# Tuning a nanobody against a DUF1801 protein

The target, a DUF1801 domain-containing protein from Bacillota: MKKNEQNVHTYIQSFPAHVQVKLQKLREIIKQCDPDVEEKIAWGVPTFYDHGYLLQIAAYQTYIGFYTNPEALQHFEKRLAPYKTNHKNTTHLPLDVDIDETLIKDMVTYCVQMNRKKSK

The starting binder, a 115-residue nanobody: QLQLVESGGGLVQAGGSMRLSCAASRNVSIPVGGWHRQAPGKQRELVAKIIGDNTNYADSVKGRFTISRDNTKNTVYLQMNSLKVEDTAVYYCAALSSGSPTDYWGQGTQVTVSS

The two are predicted to dock like this:
Amino acid sequence: MKKNEQNVHTYIQSFPAHVQVKLQKLREIIKQCDPDVEEKIAWGVPTFYDHGYLLQIAAYQTYIGFYTNPEALQHFEKRLAPYKTNHKNTTHLPLDVDIDETLIKDMVTYCVQMNRKKSK
Amino acid sequence: QLQLVESGGGLVQAGGSMRLSCAASRNVSIPVGGWHRQAPGKQRELVAKIIGDNTNYADSVKGRFTISRDNTKNTVYLQMNSLKVEDTAVYYCAALSSGSPTDYWGQGTQVTVSS
Repeated sequence: MKKNEQNVHTYIQSFPAHVQVKLQKLREIIKQCDPDVEEKIAWGVPTFYDHGYLLQIAAYQTYIGFYTNPEALQHFEKRLAPYKTNHKNTTHLPLDVDIDETLIKDMVTYCVQMNRKKSK
Repeated sequence: QLQLVESGGGLVQAGGSMRLSCAASRNVSIPVGGWHRQAPGKQRELVAKIIGDNTNYADSVKGRFTISRDNTKNTVYLQMNSLKVEDTAVYYCAALSSGSPTDYWGQGTQVTVSS
């Protein structure tokens, strides 16, 4: 694939429809929580910035990787108990389970607040 | 200020092995890291990356190179086996860390594979 204009839209379009729906939902939630967020492709995957790196998402065969800073994953540890994590920076969001929109909103909002607090 | 330091480069005969290390100057979590290389007269190319629990490799190194991470040491490794003369390059580690607007890059380490 030519990469001169790689962006989050074209990344999402490269997947089957059922994956696209979930990726687009996550993208929409992130933008709703942080209207000022910058999105781009970094390391081949959708990456979001607000006062620095915020989070990444990436689709794989059976799940979407949701990559946040360790403080967020630790803060939400109990609510993340149903999910597979590496207990550091990675949460697996299974493709066959509906997105828990409230959890995602809370996590993104927390990450935004932490980034903006660090920049002061 | 986060700095990345590569080590382990040098001269090796074709068919040999070498392990590169990339250590962060601070004890921070690095969710995304990887290795790039730049051979003389060529553009810098991604060799291997690790994002969370997932690894990915350039076709030219698949089966010969292995990227790994030791989160307790904030260190990323590149194990290079069955080295070829065309693997000769400066190898750079790079990482994306929380709170940073851009990737961090090391200074590079020379790997020279002789026939």

The site is a patch of strands and loops rich in aromatic side chains. Target Trp43 nestles among the nanobody's framework and its three binding loops, CDR1 to CDR3. CDR3 runs alongside target Tyr53, while CDR2 meets target Tyr60, Tyr63, Tyr67 and His92.

Residues are numbered sequentially along each chain, without an antibody numbering scheme. The structures and binding effects here, however plausible, are predictions rather than measurements. Each candidate is compared with the baseline, the best design so far.

## N54I

Would N54I outcompete the baseline? No, it is predicted to lose. Asn54 in CDR2 rests against target Tyr60 and hydrogen-bonds to target Tyr63. Isoleucine cannot make that bond, which may matter in this baseline, but the candidate has no reliable pose to confirm the cause.

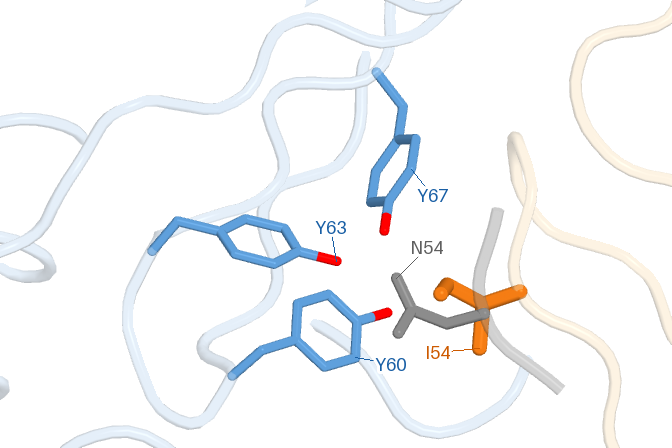
N54I beside target Tyr60, Tyr63 and Tyr67, with the old side chain gray, the new one orange and target residues blue. Only one of the repeated predictions is pictured each time, with dashes for its possible hydrogen bonds; the description keeps to bonds found in a majority of the models.

## P31N/D53H

Does P31N/D53H reduce binding? Yes, predicted binding falls sharply. Pro31 in CDR1 lies against target Tyr53 and Asn89, and Asp53 in CDR2 hydrogen-bonds to target His92. The candidate gives up both a rigid ring and a negative charge, and cannot be placed with confidence. Either substitution could be responsible.

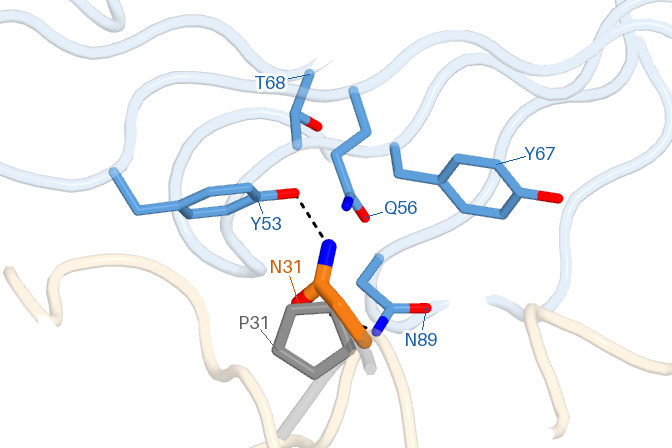
P31N with target Tyr53, Tyr67 and Asn89.

## P101Y

How is binding affected by P101Y? Hardly at all, in the prediction. Pro101 in CDR3 only grazes target Tyr49 and Gly52. Tyrosine settles against both and against target His51, whose backbone it also hydrogen-bonds. Meanwhile, binder Leu46 loses contact with target Trp43, perhaps offsetting the gain. The baseline stays.

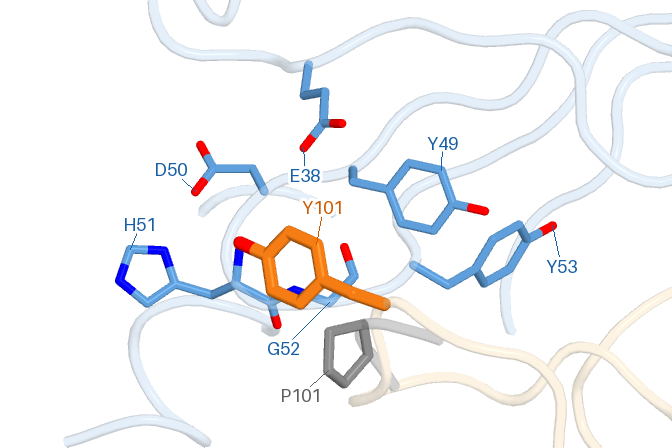
P101Y with target Tyr49, His51 and Gly52.

## G52F/N54T

Is it fair to say that G52F/N54T outperforms the baseline? No, it is expected to bind far worse. In CDR2, Gly52 brushes target Tyr67 and Thr90, while Asn54 bonds to target Tyr63. Phenylalanine might crowd the loop, or threonine might miss that bond. With two substitutions and no dependable pose, the cause remains open.

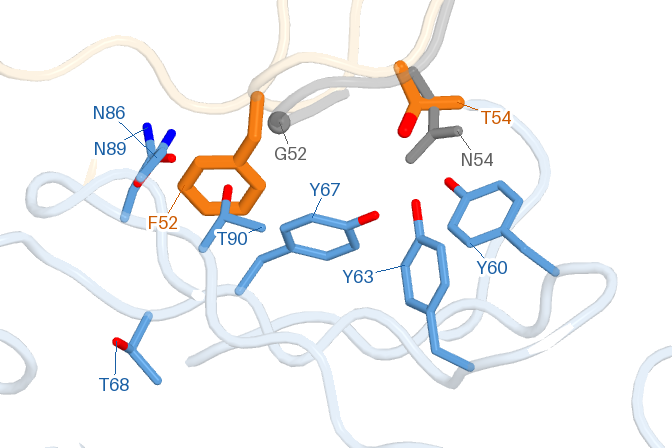
G52F/N54T laid onto the baseline pose, near target Tyr60, Tyr63, Tyr67 and Thr90.

## S100W

What does S100W do to binding? It weakens predicted binding. Ser100 in CDR3 pairs backbone to backbone with target Tyr53. Tryptophan could in principle keep this hydrogen bond, but its bulk may disturb the loop that presents it. Its new contacts are uncertain.

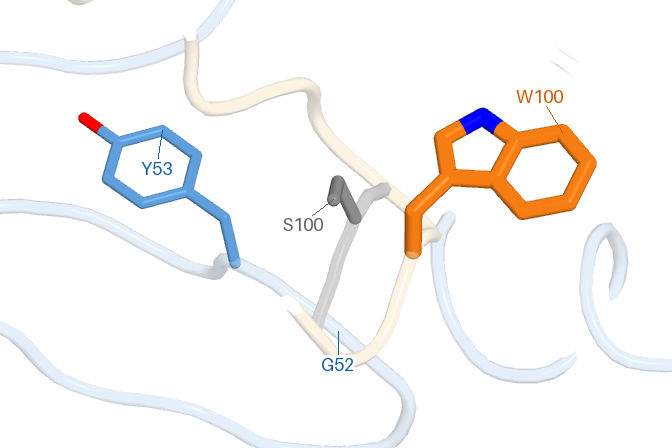
S100W beside target Gly52 and Tyr53.

## D53N

Does D53N damage binding? It does, and modelled binding suffers badly. Asp53 in CDR2 hydrogen-bonds to target His92, whereas the asparagine version finds no convincing pose. The two side chains are nearly the same size, suggesting that the carboxylate's charge or its pair of acceptor oxygens is what counts.

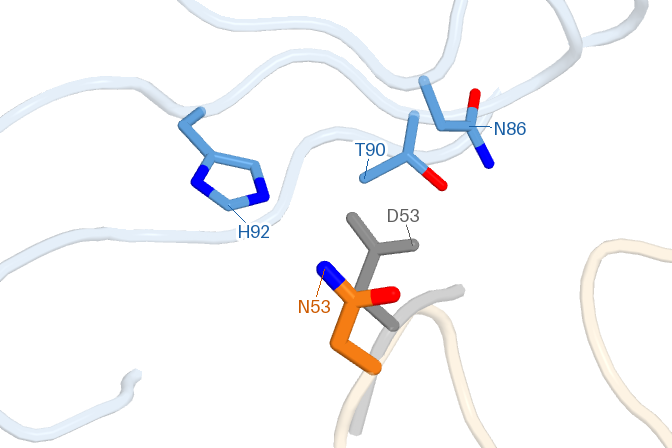
D53N with target Asn86, Thr90 and His92.

## L96T

Would L96T beat the baseline for the target? No, it is predicted to lose by a wide margin. Leu96 in CDR3 presses against target Trp43 and Tyr53. Threonine is shorter and more polar, so it probably covers those rings poorly, although its placement is unresolved.

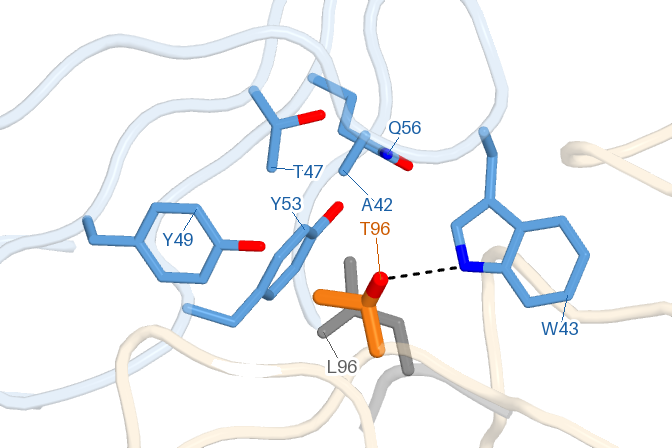
L96T among target Trp43, Tyr49 and Tyr53.

## G34Y

Does G34Y reduce binding? Yes, the computed loss is large. Gly34 in CDR1 only just reaches target Trp43, and the tyrosine candidate yields no trustworthy complex. The space left by glycine may be room that the target's tryptophan needs.

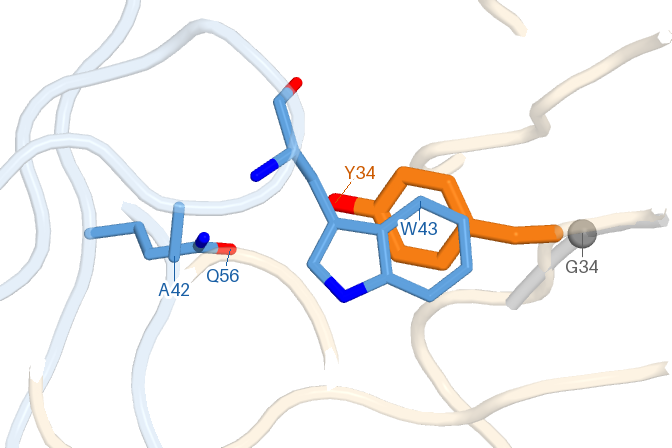
G34Y laid onto the baseline pose, near target Ala42, Trp43 and Gln56.

## S100T

How is binding affected by S100T? Negatively, according to the prediction. Threonine adds just a methyl group to this CDR3 residue, yet it is unclear whether the backbone bond to target Tyr53 survives. Together with S100W, this suggests that the loop prefers a small, unbranched residue here.

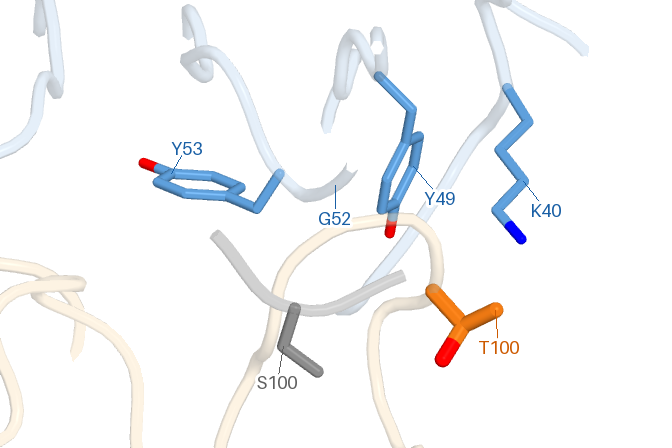
S100T laid onto the baseline pose, near target Lys40, Tyr49, Gly52 and Tyr53.

## N56D

Is it fair to say that N56D outperforms the baseline? Yes, it is predicted to bind far better. Asn56 in CDR2 has no consistent partner, while aspartate lies against target Met1. That methionine also gains contact with binder Leu46 and a backbone pairing with binder Tyr57. In CDR1, the Ser29 backbone gains a hydrogen bond to target Asn89 as Pro31 loses touch with that residue.

The negative charge may suit the target's positively charged amino terminus and neighboring Lys2, though no salt bridge is seen. N56D joins the baseline.

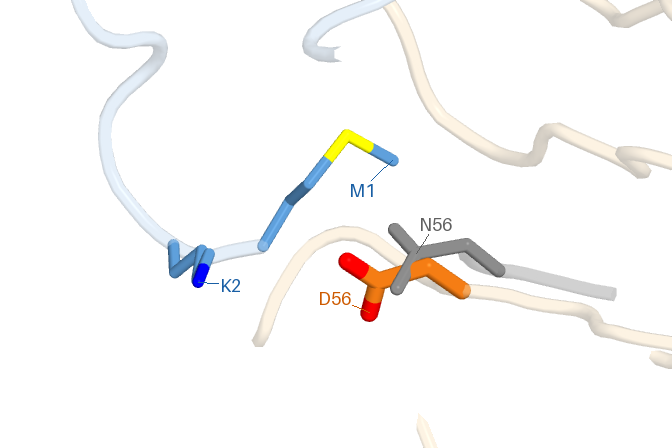
N56D beside target Met1 and Lys2.

## I51L/P101Y

What does I51L/P101Y do to binding? It strengthens predicted binding. Leu51 in CDR2 keeps isoleucine's contacts with target Val45 and Tyr67. In CDR3, Pro101 touches target Lys40 in this baseline, whereas tyrosine lies against target Tyr49, His51 and Gly52 and hydrogen-bonds to the backbones of the latter two.

Binder Ser100 regains its backbone pairing with target Tyr53. CDR1 gives up the Ser29 backbone bond to target Asn89, along with contacts from Ile30 to target Tyr53 and Pro31 to target Tyr67. P101Y alone is neutral in the starting design, so the gain could reflect leucine, the combination or the Asp56 background. Both substitutions carry forward.

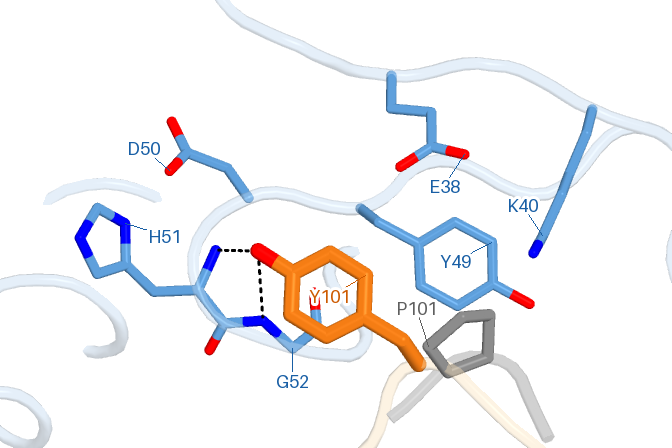
P101Y with target Lys40, Tyr49, His51 and Gly52.

## S29F

Does S29F harm binding? It doesn't, and modelled binding improves. Ser29 in CDR1 touches target Pro70, while phenylalanine also reaches target Asn69 and Asn89. Binder Asp53 gains contact with target Thr90 as well. The broad ring probably covers this surface more fully than serine can, and S29F enters the baseline.

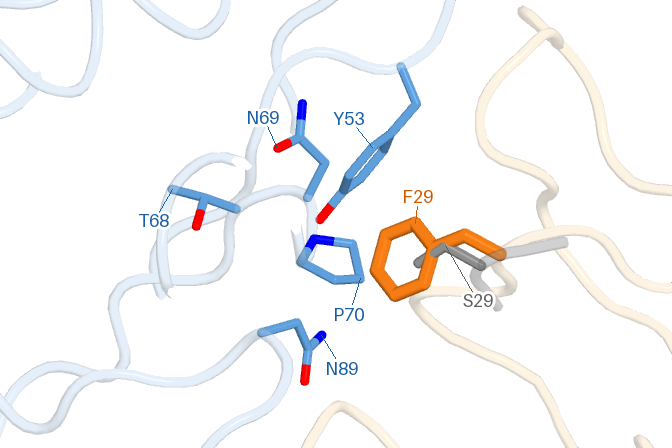
S29F with target Asn69, Pro70 and Asn89.

## N54V

Would N54V outcompete the baseline? Probably not, as they are predicted to be evenly matched. Asn54 in CDR2 now hydrogen-bonds to target Tyr60, Tyr63 and Tyr67. Valine keeps only the packing against target Tyr60, and binder Asp53 loses contact with target Asn86 and Thr90.

The contacts don't explain why this costs so little. Perhaps the improved interface absorbs a loss that the starting design cannot with N54I. Asparagine stays.

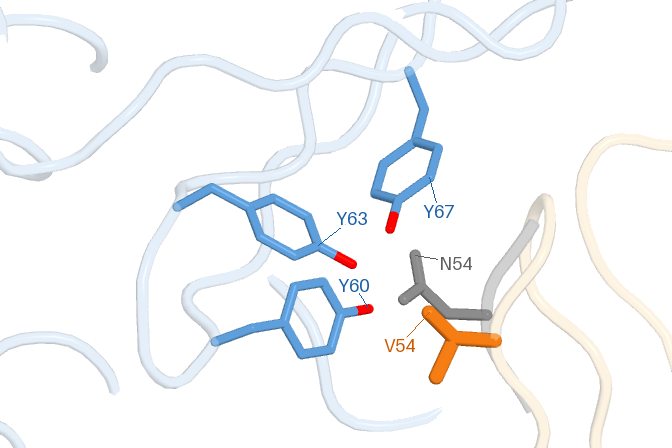
N54V beside target Tyr60, Tyr63 and Tyr67.

## G34W/L51Y

Does G34W/L51Y reduce binding? Yes, predicted binding drops steeply. Gly34 in CDR1 skims target Trp43, and Leu51 in CDR2 sits against target Val45 and Tyr67. With both enlarged, no reliable arrangement emerges. Crowding at binder position 34 would agree with G34Y, but L51Y may contribute too.

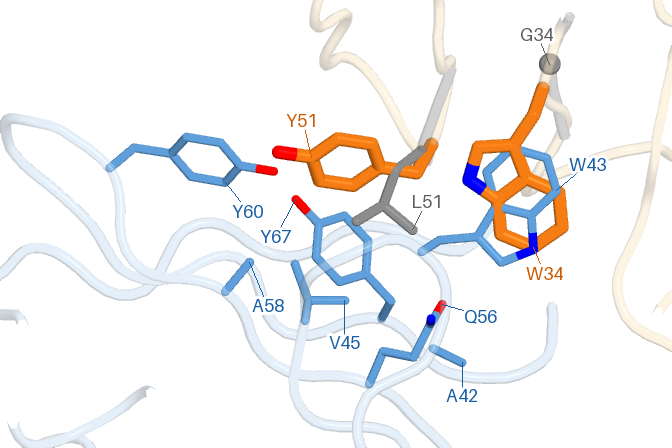
G34W/L51Y laid onto the baseline pose, near target Trp43, Val45 and Tyr67.

## N54W

How is binding affected by N54W? It is expected to hold steady. Tryptophan keeps this CDR2 position against target Tyr60 but drops the hydrogen bonds to the target's tyrosines. Binder Asp59 also loses its bond to the backbone of target Met1. As with valine, packing seems sufficient here in this background. The baseline is unchanged.

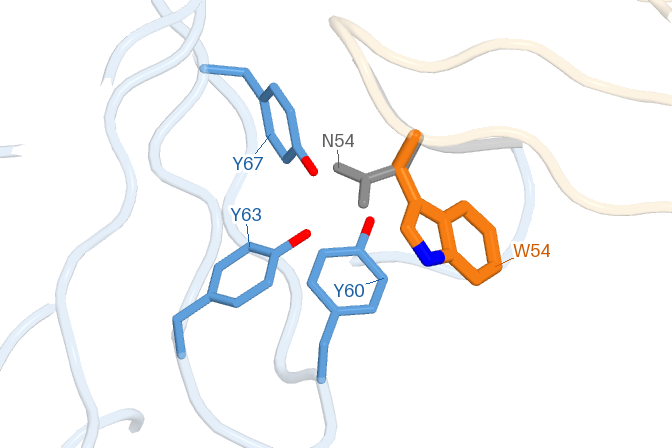
N54W beside target Tyr60, Tyr63 and Tyr67.

## S98A

Is it fair to say that S98A outperforms the baseline? No, predicted binding is on par. Serine and alanine at this CDR3 position both pair backbone to backbone with target Tyr53, so the hydroxyl appears dispensable. Serine stays.

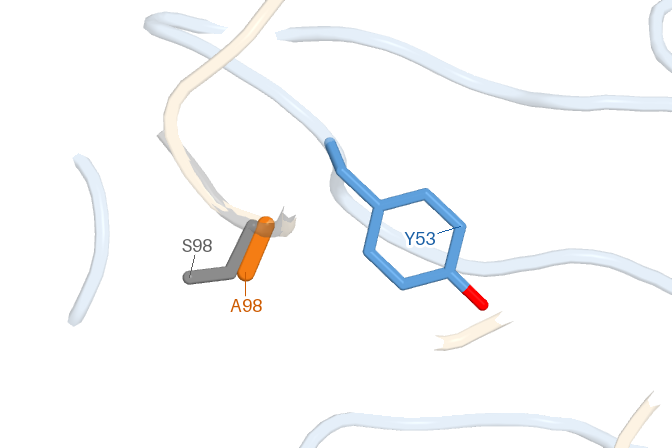
S98A beside target Tyr53.

## The resulting design: S29F/I51L/N56D/P101Y

The best design, predicted to bind far better than the start and with a confidently modelled interface: QLQLVESGGGLVQAGGSMRLSCAASRNVFIPVGGWHRQAPGKQRELVAKILGDNTDYADSVKGRFTISRDNTKNTVYLQMNSLKVEDTAVYYCAALSSGSYTDYWGQGTQVTVSS

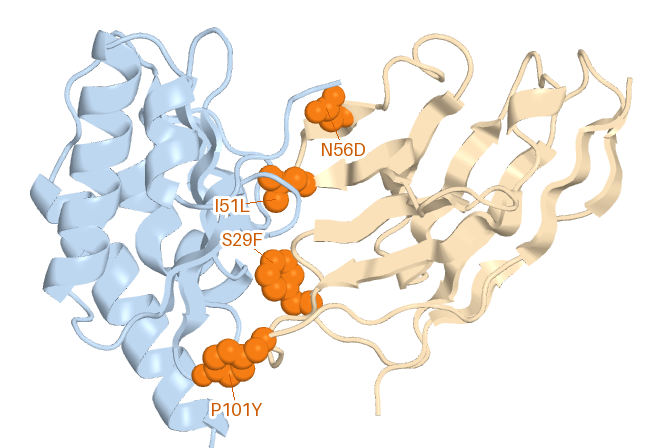
The final complex, with the target pale blue, the binder pale orange and the S29F/I51L/N56D/P101Y side chains as orange spheres.

## What this target wants

The predictions favor a snug pocket for target Trp43, lined by binder Val32, His36, Leu46 and Ala94, with hydrogen bonds from binder Lys49 and Asp103. Nearby, they favor keeping binder Gly34 tiny and binder Leu96 hydrophobic, the latter ending up against target Tyr49 and Tyr53.

In CDR2, they favor an aliphatic residue at 51, aspartate at 53 facing target His92, and aspartate at 56. The last brings the largest predicted gain, although in the final complex it is binder Asp59 that contacts target Met1. In CDR1, phenylalanine at 29 suits the patch around target Pro70. CDR3 pairs with target Tyr53 through the backbones of positions 98 and 100, and its Tyr101 fits the adjoining target loop, with a benefit seen only alongside I51L and N56D.

The predictions argue against aromatic bulk at binder position 34, losing the charge at 53, threonine at 96 and enlarging Ser100. Binder position 54 depends on context: isoleucine hurts the starting design, while the improved one tolerates valine or tryptophan without gaining from either.